Editing a nanobody against a Mycobacteroides PASTA domain protein

The target is a PASTA domain-containing protein from Mycobacteroides, or possibly one domain of it. The site of interest spans a helix, the loop that follows it and several nearby strands.

Target sequence: MRTVATICVVAGLLAGCSTPAAEEGPPTPPGTTVPTVEPGVMPNLAGLQWSDVKPLLRKLGRVNVTTKEVPVNDAEQKSRIVSQDPAAGTHLEPGAKIILTFGT

Starting nanobody: QVQLVESGGGVVQPGRSLRLSCAASGFTGRLFEMGWYRQAPGKQRELVASILGFFKSTNYADSVKGRFTISRDNSKNTMYLQMNSLKPEDTAVYYCATNTLHTRNFELYDHWGQGTQVTVSS

Here is the predicted structure of the unmutated complex.
Amino acid sequence: MRTVATICVVAGLLAGCSTPAAEEGPPTPPGTTVPTVEPGVMPNLAGLQWSDVKPLLRKLGRVNVTTKEVPVNDAEQKSRIVSQDPAAGTHLEPGAKIILTFGT
Amino acid sequence: QVQLVESGGGVVQPGRSLRLSCAASGFTGRLFEMGWYRQAPGKQRELVASILGFFKSTNYADSVKGRFTISRDNSKNTMYLQMNSLKPEDTAVYYCATNTLHTRNFELYDHWGQGTQVTVSS
Repeated sequence: MRTVATICVVAGLLAGCSTPAAEEGPPTPPGTTVPTVEPGVMPNLAGLQWSDVKPLLRKLGRVNVTTKEVPVNDAEQKSRIVSQDPAAGTHLEPGAKIILTFGT
Repeated sequence: QVQLVESGGGVVQPGRSLRLSCAASGFTGRLFEMGWYRQAPGKQRELVASILGFFKSTNYADSVKGRFTISRDNSKNTMYLQMNSLKPEDTAVYYCATNTLHTRNFELYDHWGQGTQVTVSS
């Protein structure tokens, strides 16, 4: 069904299967992969549009999100995240402040 | 309580134009996105056009690019969808929607209007 590319099975399969099990279907932005979200850990949101970020923020839990814009010359960056604070991998306490900067 | 009221729908011939309006009130939080979605009978609701908060960054479905224009009048707290060169496949119920962050509990909420019917037929 939509379950998981099953984790590789023969002992090496289990050891070699660190890929996300959950399948996230549409909408997928062209050329952008939506990251797997671990609770309390800042994901890498670079390159995502708000439509992709929104469900990830719901999985993150209660974070205080603020958005900003900066001008960009690259059309591929328009309406997409060009920077984030805090950096990916950062531990997030409940209510942590997150700043997402979009290209305009 | 957030209220979204759509207006401007109707029955028009192909090639004609309509302008939809979405009057918004009662926001209790930080607004991130306002947009128009549509749902044809038996189909899933799809994004038509959106505006990201106050940044004027716009996004359009490929099927409407060059024909539809989203705009916002913050002084009236109203969002518009100008729909030009309408086609029969544009027939749907059009919904205004917003996305907000509640400032106390930091939950994201989607808010939806009741919808306005647009019918394009000869």

Residues are numbered sequentially along each chain, not by an antibody scheme. All structures and outcomes here are computed, not measured. Each candidate is a nanobody made by editing the baseline, the best design so far, and is compared with it.

The first candidate puts glutamine in place of Leu108 in CDR3. The starting nanobody has no reliable placement on the target, so the leucine's partners are unknown. The edit is computed to be unfavorable and is dropped. The placement stays uncertain, leaving no contacts to explain the result.

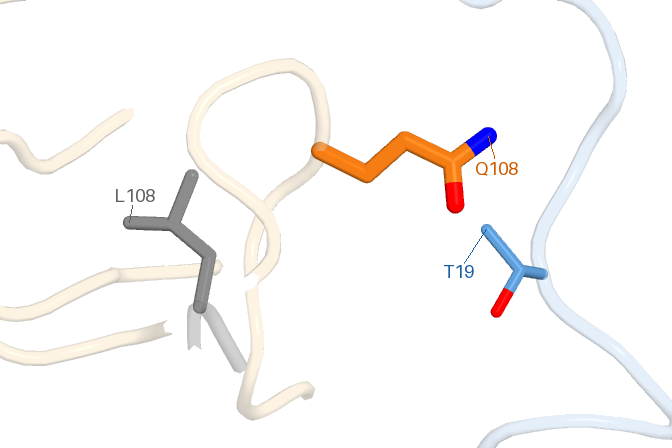
Glutamine (orange) in place of Leu108 (gray), with the target's Thr19 (blue). The close-ups each come from a single predicted structure, whose polar contacts are dashed; some don't hold up in repeat predictions, and the text doesn't count them.

The next candidate has isoleucine in place of Asn105, another CDR3 residue without assignable contacts. This too is computed to be unfavorable. No dependable pose emerges to suggest why, and the starting design remains the baseline.

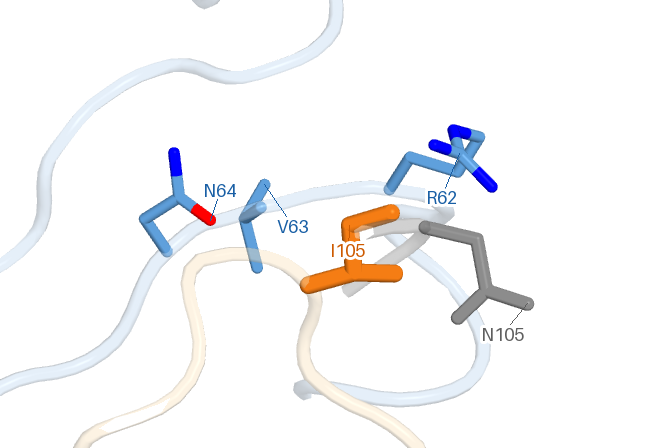
Isoleucine in place of Asn105, with target residues Arg62, Val63 and Asn64.

In CDR2, leucine goes in place of Phe55, whose partners are likewise unknown. The edit is computed to be favorable and enters the baseline. The nanobody now takes a defined pose, with Leu55 against the target's Glu69. A smaller hydrophobic side chain may fit this strand more easily than a ring.

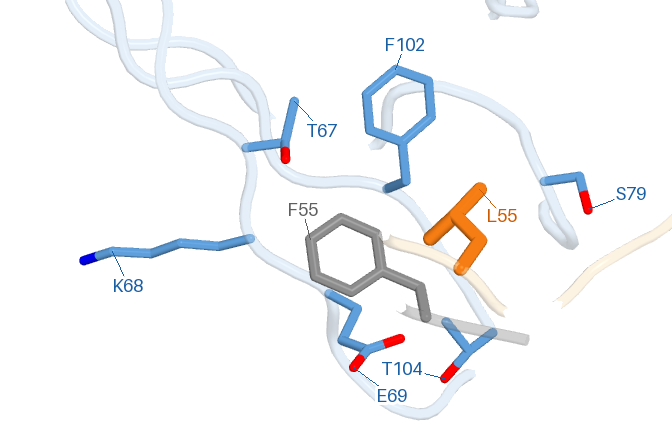
Leucine in place of Phe55, with target residues Thr67, Lys68, Glu69, Ser79, Phe102 and Thr104.

One candidate combines leucine in place of Phe32, tryptophan in place of Leu52 and glutamine in place of Phe106. Phe32, in CDR1, rests on the target's Trp50, Val65 and Thr67, and Leu52, in CDR2, also meets Trp50. Phe106, in CDR3, covers the target's Arg62, Val63, Asn64 and Gly95. The set is computed to be strongly unfavorable and is discarded. The pose becomes uncertain, perhaps because two partners of Trp50 change shape at once, though no edit can be singled out.

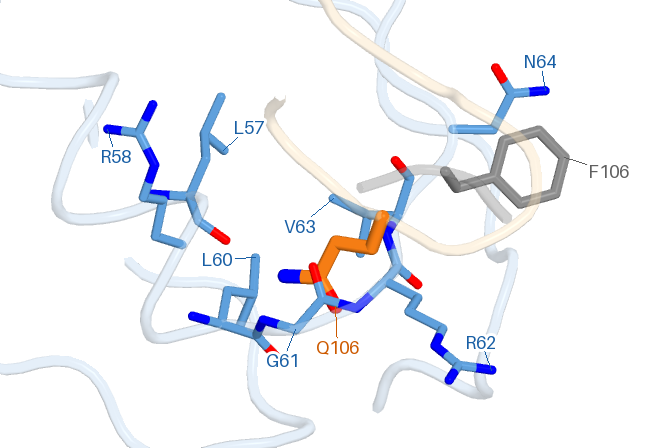
Glutamine in place of Phe106, with target residues Leu57, Arg58 and Leu60 through Asn64.

Within CDR3, aspartate goes in place of Asn99, leucine in place of Phe106 and leucine in place of Glu107. Asn99 hydrogen-bonds to the target's Trp50 and lies against it and Lys54. Phe106 covers the target loop around Arg62, which Glu107 only grazes. The result is computed to be unfavorable, so the baseline stands. Without a trustworthy pose, the cause remains open.

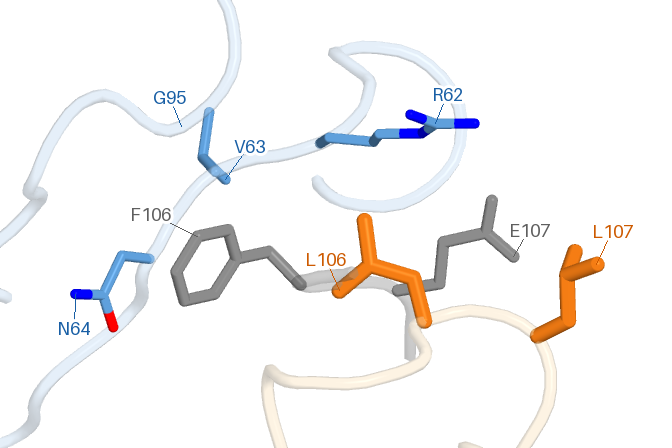
Leucines in place of Phe106 and Glu107, with target residues Arg62, Val63, Asn64 and Gly95.

Next come arginine in place of Glu33, tryptophan in place of Tyr109 and isoleucine in place of Asp110. Glu33, in CDR1, touches the target's Trp50 and forms a salt bridge with its Lys54. In CDR3, Tyr109 brushes the target's Arg58, while Asp110 pairs with both Lys54 and Arg58. This candidate is computed to be strongly unfavorable and is set aside. It has no clear pose. Removing two acids and adding a positive charge probably suits this basic helix poorly.

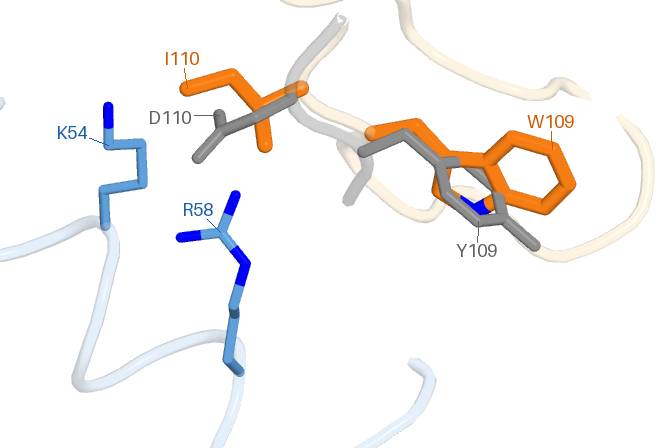
Isoleucine in place of Asp110 and tryptophan in place of Tyr109, with target residues Lys54 and Arg58.

Another CDR3 candidate has aspartate in place of Asn99, aspartate in place of His102 and threonine in place of Asn105. Asn99 engages the target's Trp50 and Lys54, His102 has no lasting partner, and Asn105 skims the target's Arg62. The combination is computed to be favorable, and all three edits carry forward. Asp99 keeps the hydrogen bond and gains a salt bridge to Lys54, while the binder's Glu33 loses its own and Leu108 settles against that lysine. The new charge pairing plausibly helps, but Asp99 was also in an unfavorable set, so it guarantees nothing.

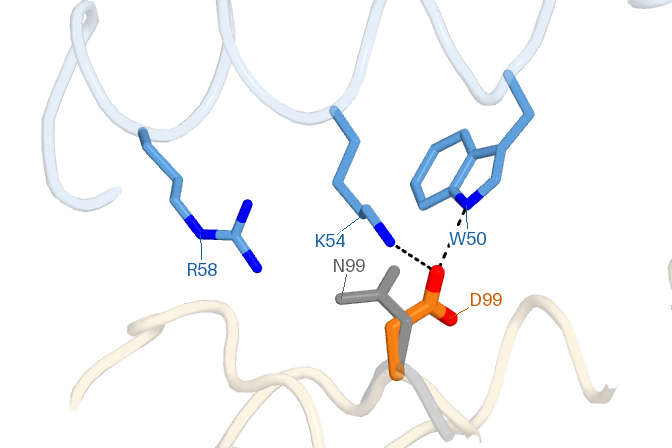
Aspartate in place of Asn99, with target residues Trp50, Lys54 and Arg58.

The following candidate carries tyrosine in place of Glu33, aspartate in place of Leu108 and arginine in place of Tyr109. Glu33 touches the target's Trp50. Leu108 lies along the target's Lys54 and Arg58, with a backbone hydrogen bond to the latter, which Tyr109 grazes. Computed to be strongly unfavorable, the set is dropped. Asp108 forms salt bridges with the target's Arg2 and Arg58, but the pose shifts and the binder's Arg30 loses its hydrogen bonds to the target strand. New salt bridges apparently cannot repay the disturbed fit.

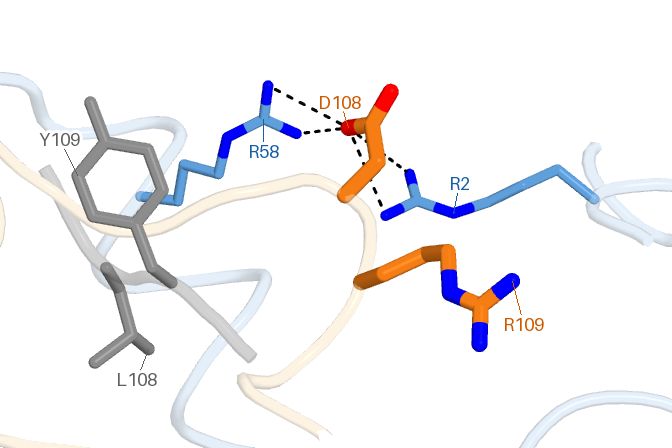
Aspartate in place of Leu108 and arginine in place of Tyr109, with target residues Arg2 and Arg58.

Now threonine goes in place of Arg30, glutamate in place of Arg104 and leucine in place of Phe106. Arg30, in CDR1, hydrogen-bonds to the target's Asn64 and Val65 backbone. Arg104, in CDR3, has no steady partner, and Phe106 covers the target loop. The outcome is computed to be unfavorable, and nothing is kept. Thr30 makes no lasting contact, Glu104 hardly reaches the target's Arg62, and Leu106 misses its Val63. Several small losses may be adding up.

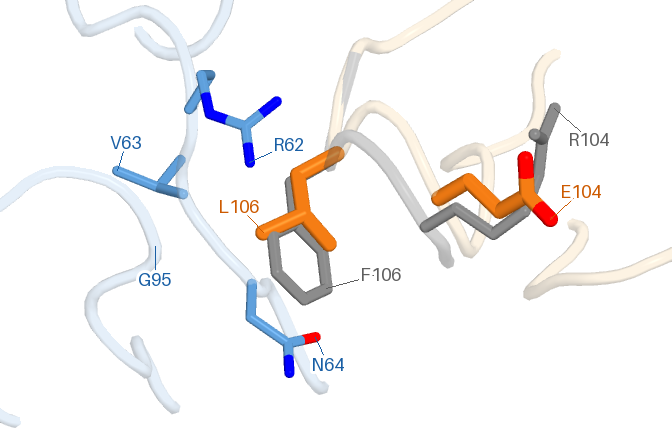
Leucine in place of Phe106 and glutamate in place of Arg104, with target residues Arg62, Val63, Asn64 and Gly95.

A further candidate has asparagine in place of Phe32, threonine in place of Ser57 and arginine in place of Thr105. Phe32 sits on the target's Trp50, Val65 and Thr67, Ser57 in CDR2 hydrogen-bonds to the target's Ser79, and Thr105 skims its Arg62. These edits are computed to be strongly unfavorable and are discarded. No reliable pose remains, possibly because a small amide cannot fill the ring's largely hydrophobic seat.

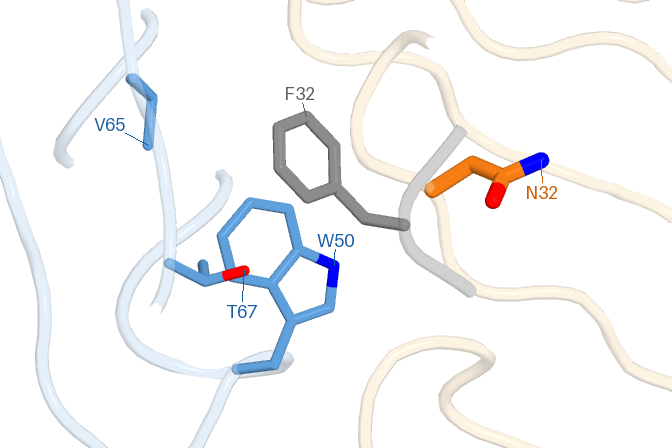
Asparagine in place of Phe32, with target residues Trp50, Val65 and Thr67.

Threonine in place of Gly53 is paired with isoleucine in place of Glu107. The CDR2 glycine has no steady contact, and the glutamate just reaches the target's Arg62. The pair is computed to be favorable and joins the baseline. Neither new residue adds a contact. Elsewhere, Arg30 meets the target's Thr66, Glu33 regains its salt bridge, and Phe54 leans on the target's Trp50 as Asp99 loses its packing there. The benefit may be indirect, through the shape of the binder's loops.

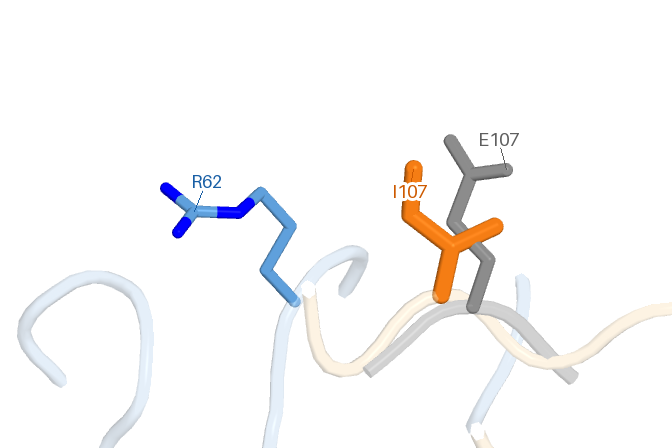
Isoleucine in place of Glu107, with the target's Arg62.

In CDR3, tyrosine goes in place of Leu101 and glycine in place of Phe106. Leu101 rests on the target's Asn64 and Val65, beside the loop that Phe106 covers. The change is computed to be strongly unfavorable, and the baseline holds. Tyr101 adds a hydrogen bond to the target's Val63 backbone, but Gly106 only grazes the loop, the pose shifts and Arg30 loses contacts. Glycine probably leaves a gap and loosens CDR3, although the bulkier tyrosine could also contribute.

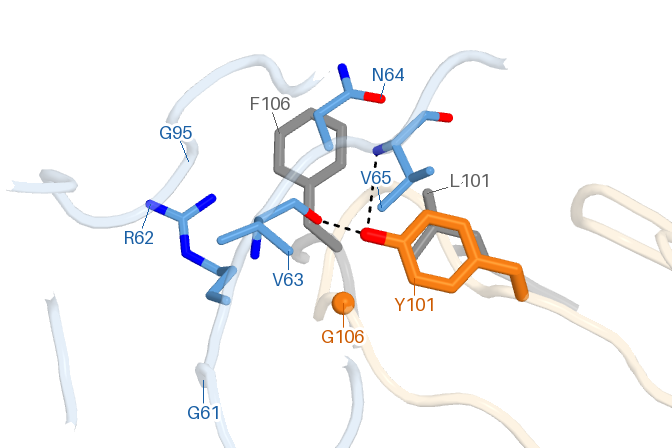
Glycine in place of Phe106 and tyrosine in place of Leu101, with target residues Gly61 through Val65 and Gly95.

The next set is glycine in place of Phe32, phenylalanine in place of Ser57 and arginine in place of Phe106. Phe32 spans the target's Trp50, Val65 and Thr67, Ser57 now only brushes its Ser79, and Phe106 covers its Arg62 loop. This is computed to be strongly unfavorable and is not kept. The placement becomes uncertain. Losing the ring at 32 and bringing a positive charge toward Arg62 are both plausible causes.

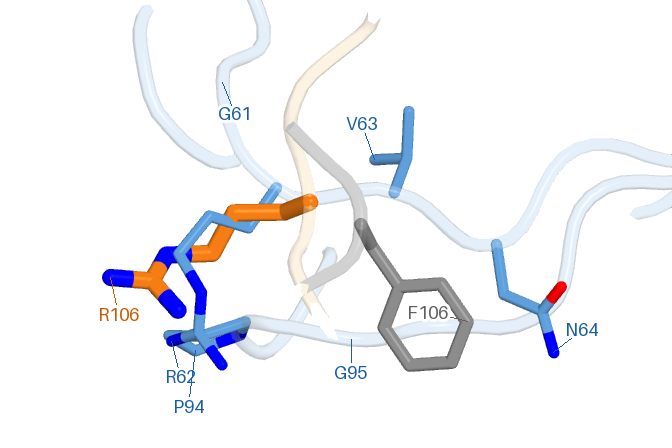
Arginine in place of Phe106, with target residues Gly61 through Asn64, Pro94 and Gly95.

Another candidate puts leucine in place of Ser57, at the edge of the target's Ser79, and tyrosine in place of Phe106, on the target loop. It is computed to be about neutral, leaving the baseline unchanged. Both new residues keep the old contacts, which suggests that the added hydroxyl is tolerated and that a larger residue at 57 finds little more to touch.

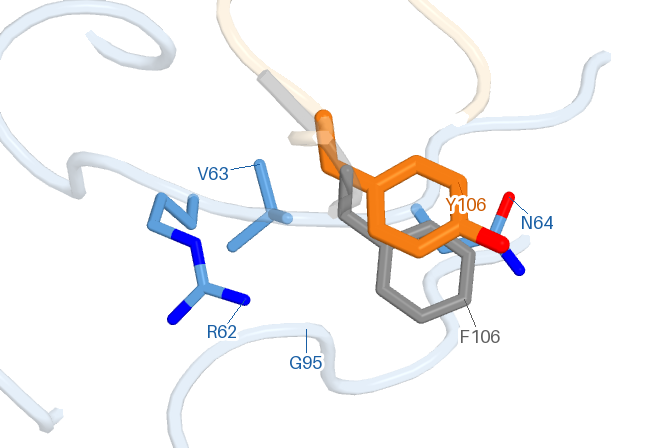
Tyrosine in place of Phe106, with target residues Arg62, Val63, Asn64 and Gly95.

Tyrosine in place of Arg30 comes with leucine in place of Glu33 and valine in place of Phe106. On the target, Arg30 engages Asn64 through Thr66, Glu33 meets Trp50 and Lys54, and Phe106 covers the loop. Together the edits are computed to be strongly unfavorable, and they are dropped. No clear pose survives. Giving up a salt bridge while disturbing the strand and loop contacts may be too much at once.

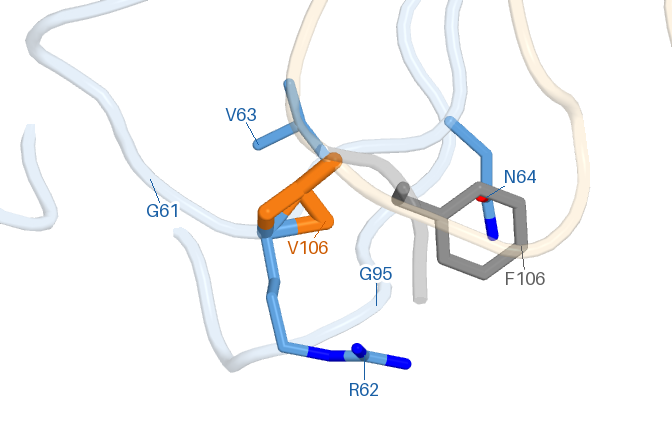
Valine in place of Phe106, with target residues Gly61 through Asn64 and Gly95.

Then come threonine in place of Arg30, tyrosine in place of Thr100 and asparagine in place of Phe106. Arg30 bonds to the target strand, Thr100 in CDR3 has no steady partner, and Phe106 lies on the target loop. The effect is computed to be roughly neutral, so the baseline stays. Thr30 and Tyr100 make no lasting contact, but Asn106 remains on the loop and its backbone hydrogen-bonds to that of the target's Val63. That bond may offset those lost with Arg30.

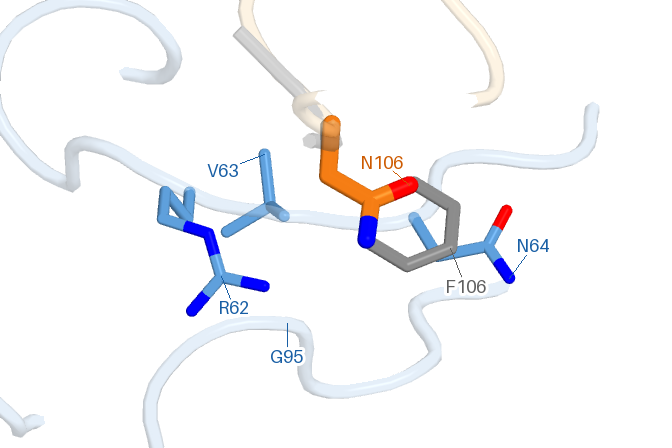
Asparagine in place of Phe106, with target residues Arg62, Val63, Asn64 and Gly95.

Another candidate has glycine in place of Lys56, glutamine in place of Phe106 and serine in place of Tyr109. Lys56, in CDR2, has no steady contact, Phe106 covers the target loop, and Tyr109 grazes the target's Arg58. The set is computed to be favorable and becomes the baseline. Gln106 lies against the target's Arg62, hydrogen-bonds to it and pairs backbone to backbone with Val63. The pose shifts, bringing Leu108 onto the target's Trp50 and Leu57, while Gly56 and Ser109 add no contacts. The new bonds and packing likely help, but credit belongs to the set, since Gln106 also appeared in a strongly unfavorable candidate.

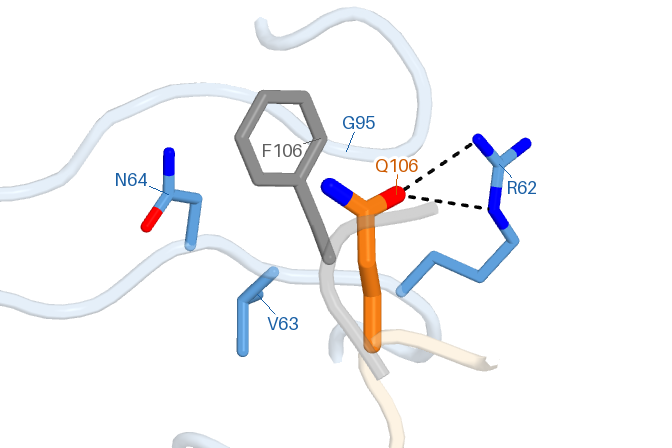
Glutamine in place of Phe106, with target residues Arg62, Val63, Asn64 and Gly95.

This baseline is the best design overall, computed to be far more favorable than the start: QVQLVESGGGVVQPGRSLRLSCAASGFTGRLFEMGWYRQAPGKQRELVASILTFLGSTNYADSVKGRFTISRDNSKNTMYLQMNSLKPEDTAVYYCATDTLDTRTQILSDHWGQGTQVTVSS

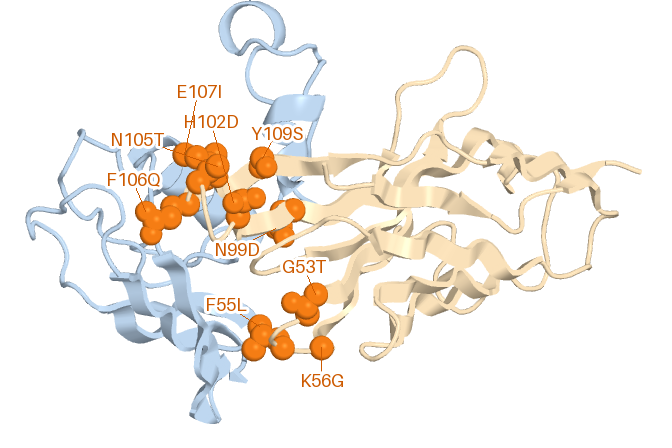
The whole final complex, with the target pale blue, the binder pale orange and side chains that differ from the start as orange spheres.

The predictions favor a binder that surrounds the target's Trp50 with hydrophobic side chains, here Phe32, Leu52, Phe54 and Leu108. They favor leucine over phenylalanine at binder position 55, the only gain traced to a single edit, where it ends up against the target's Glu69, Ser79 and Phe102. Opposite the target's Lys54 and Arg58 they favor acids, supplied by Asp99 and Asp110.

Along the target's loop and strand, the modelled interface uses Leu101 for packing and Arg30 and Gln106 for hydrogen bonds. Position 106 appears to accept either an aromatic ring or an amide residue that pairs with the target backbone, while every candidate with glycine, valine, leucine or arginine there fares worse. With the caution that these lessons come from combined edits, the predictions argue against those four residues, against removing the ring at 32, and against stripping the acids or the leucine that face the target's basic helix.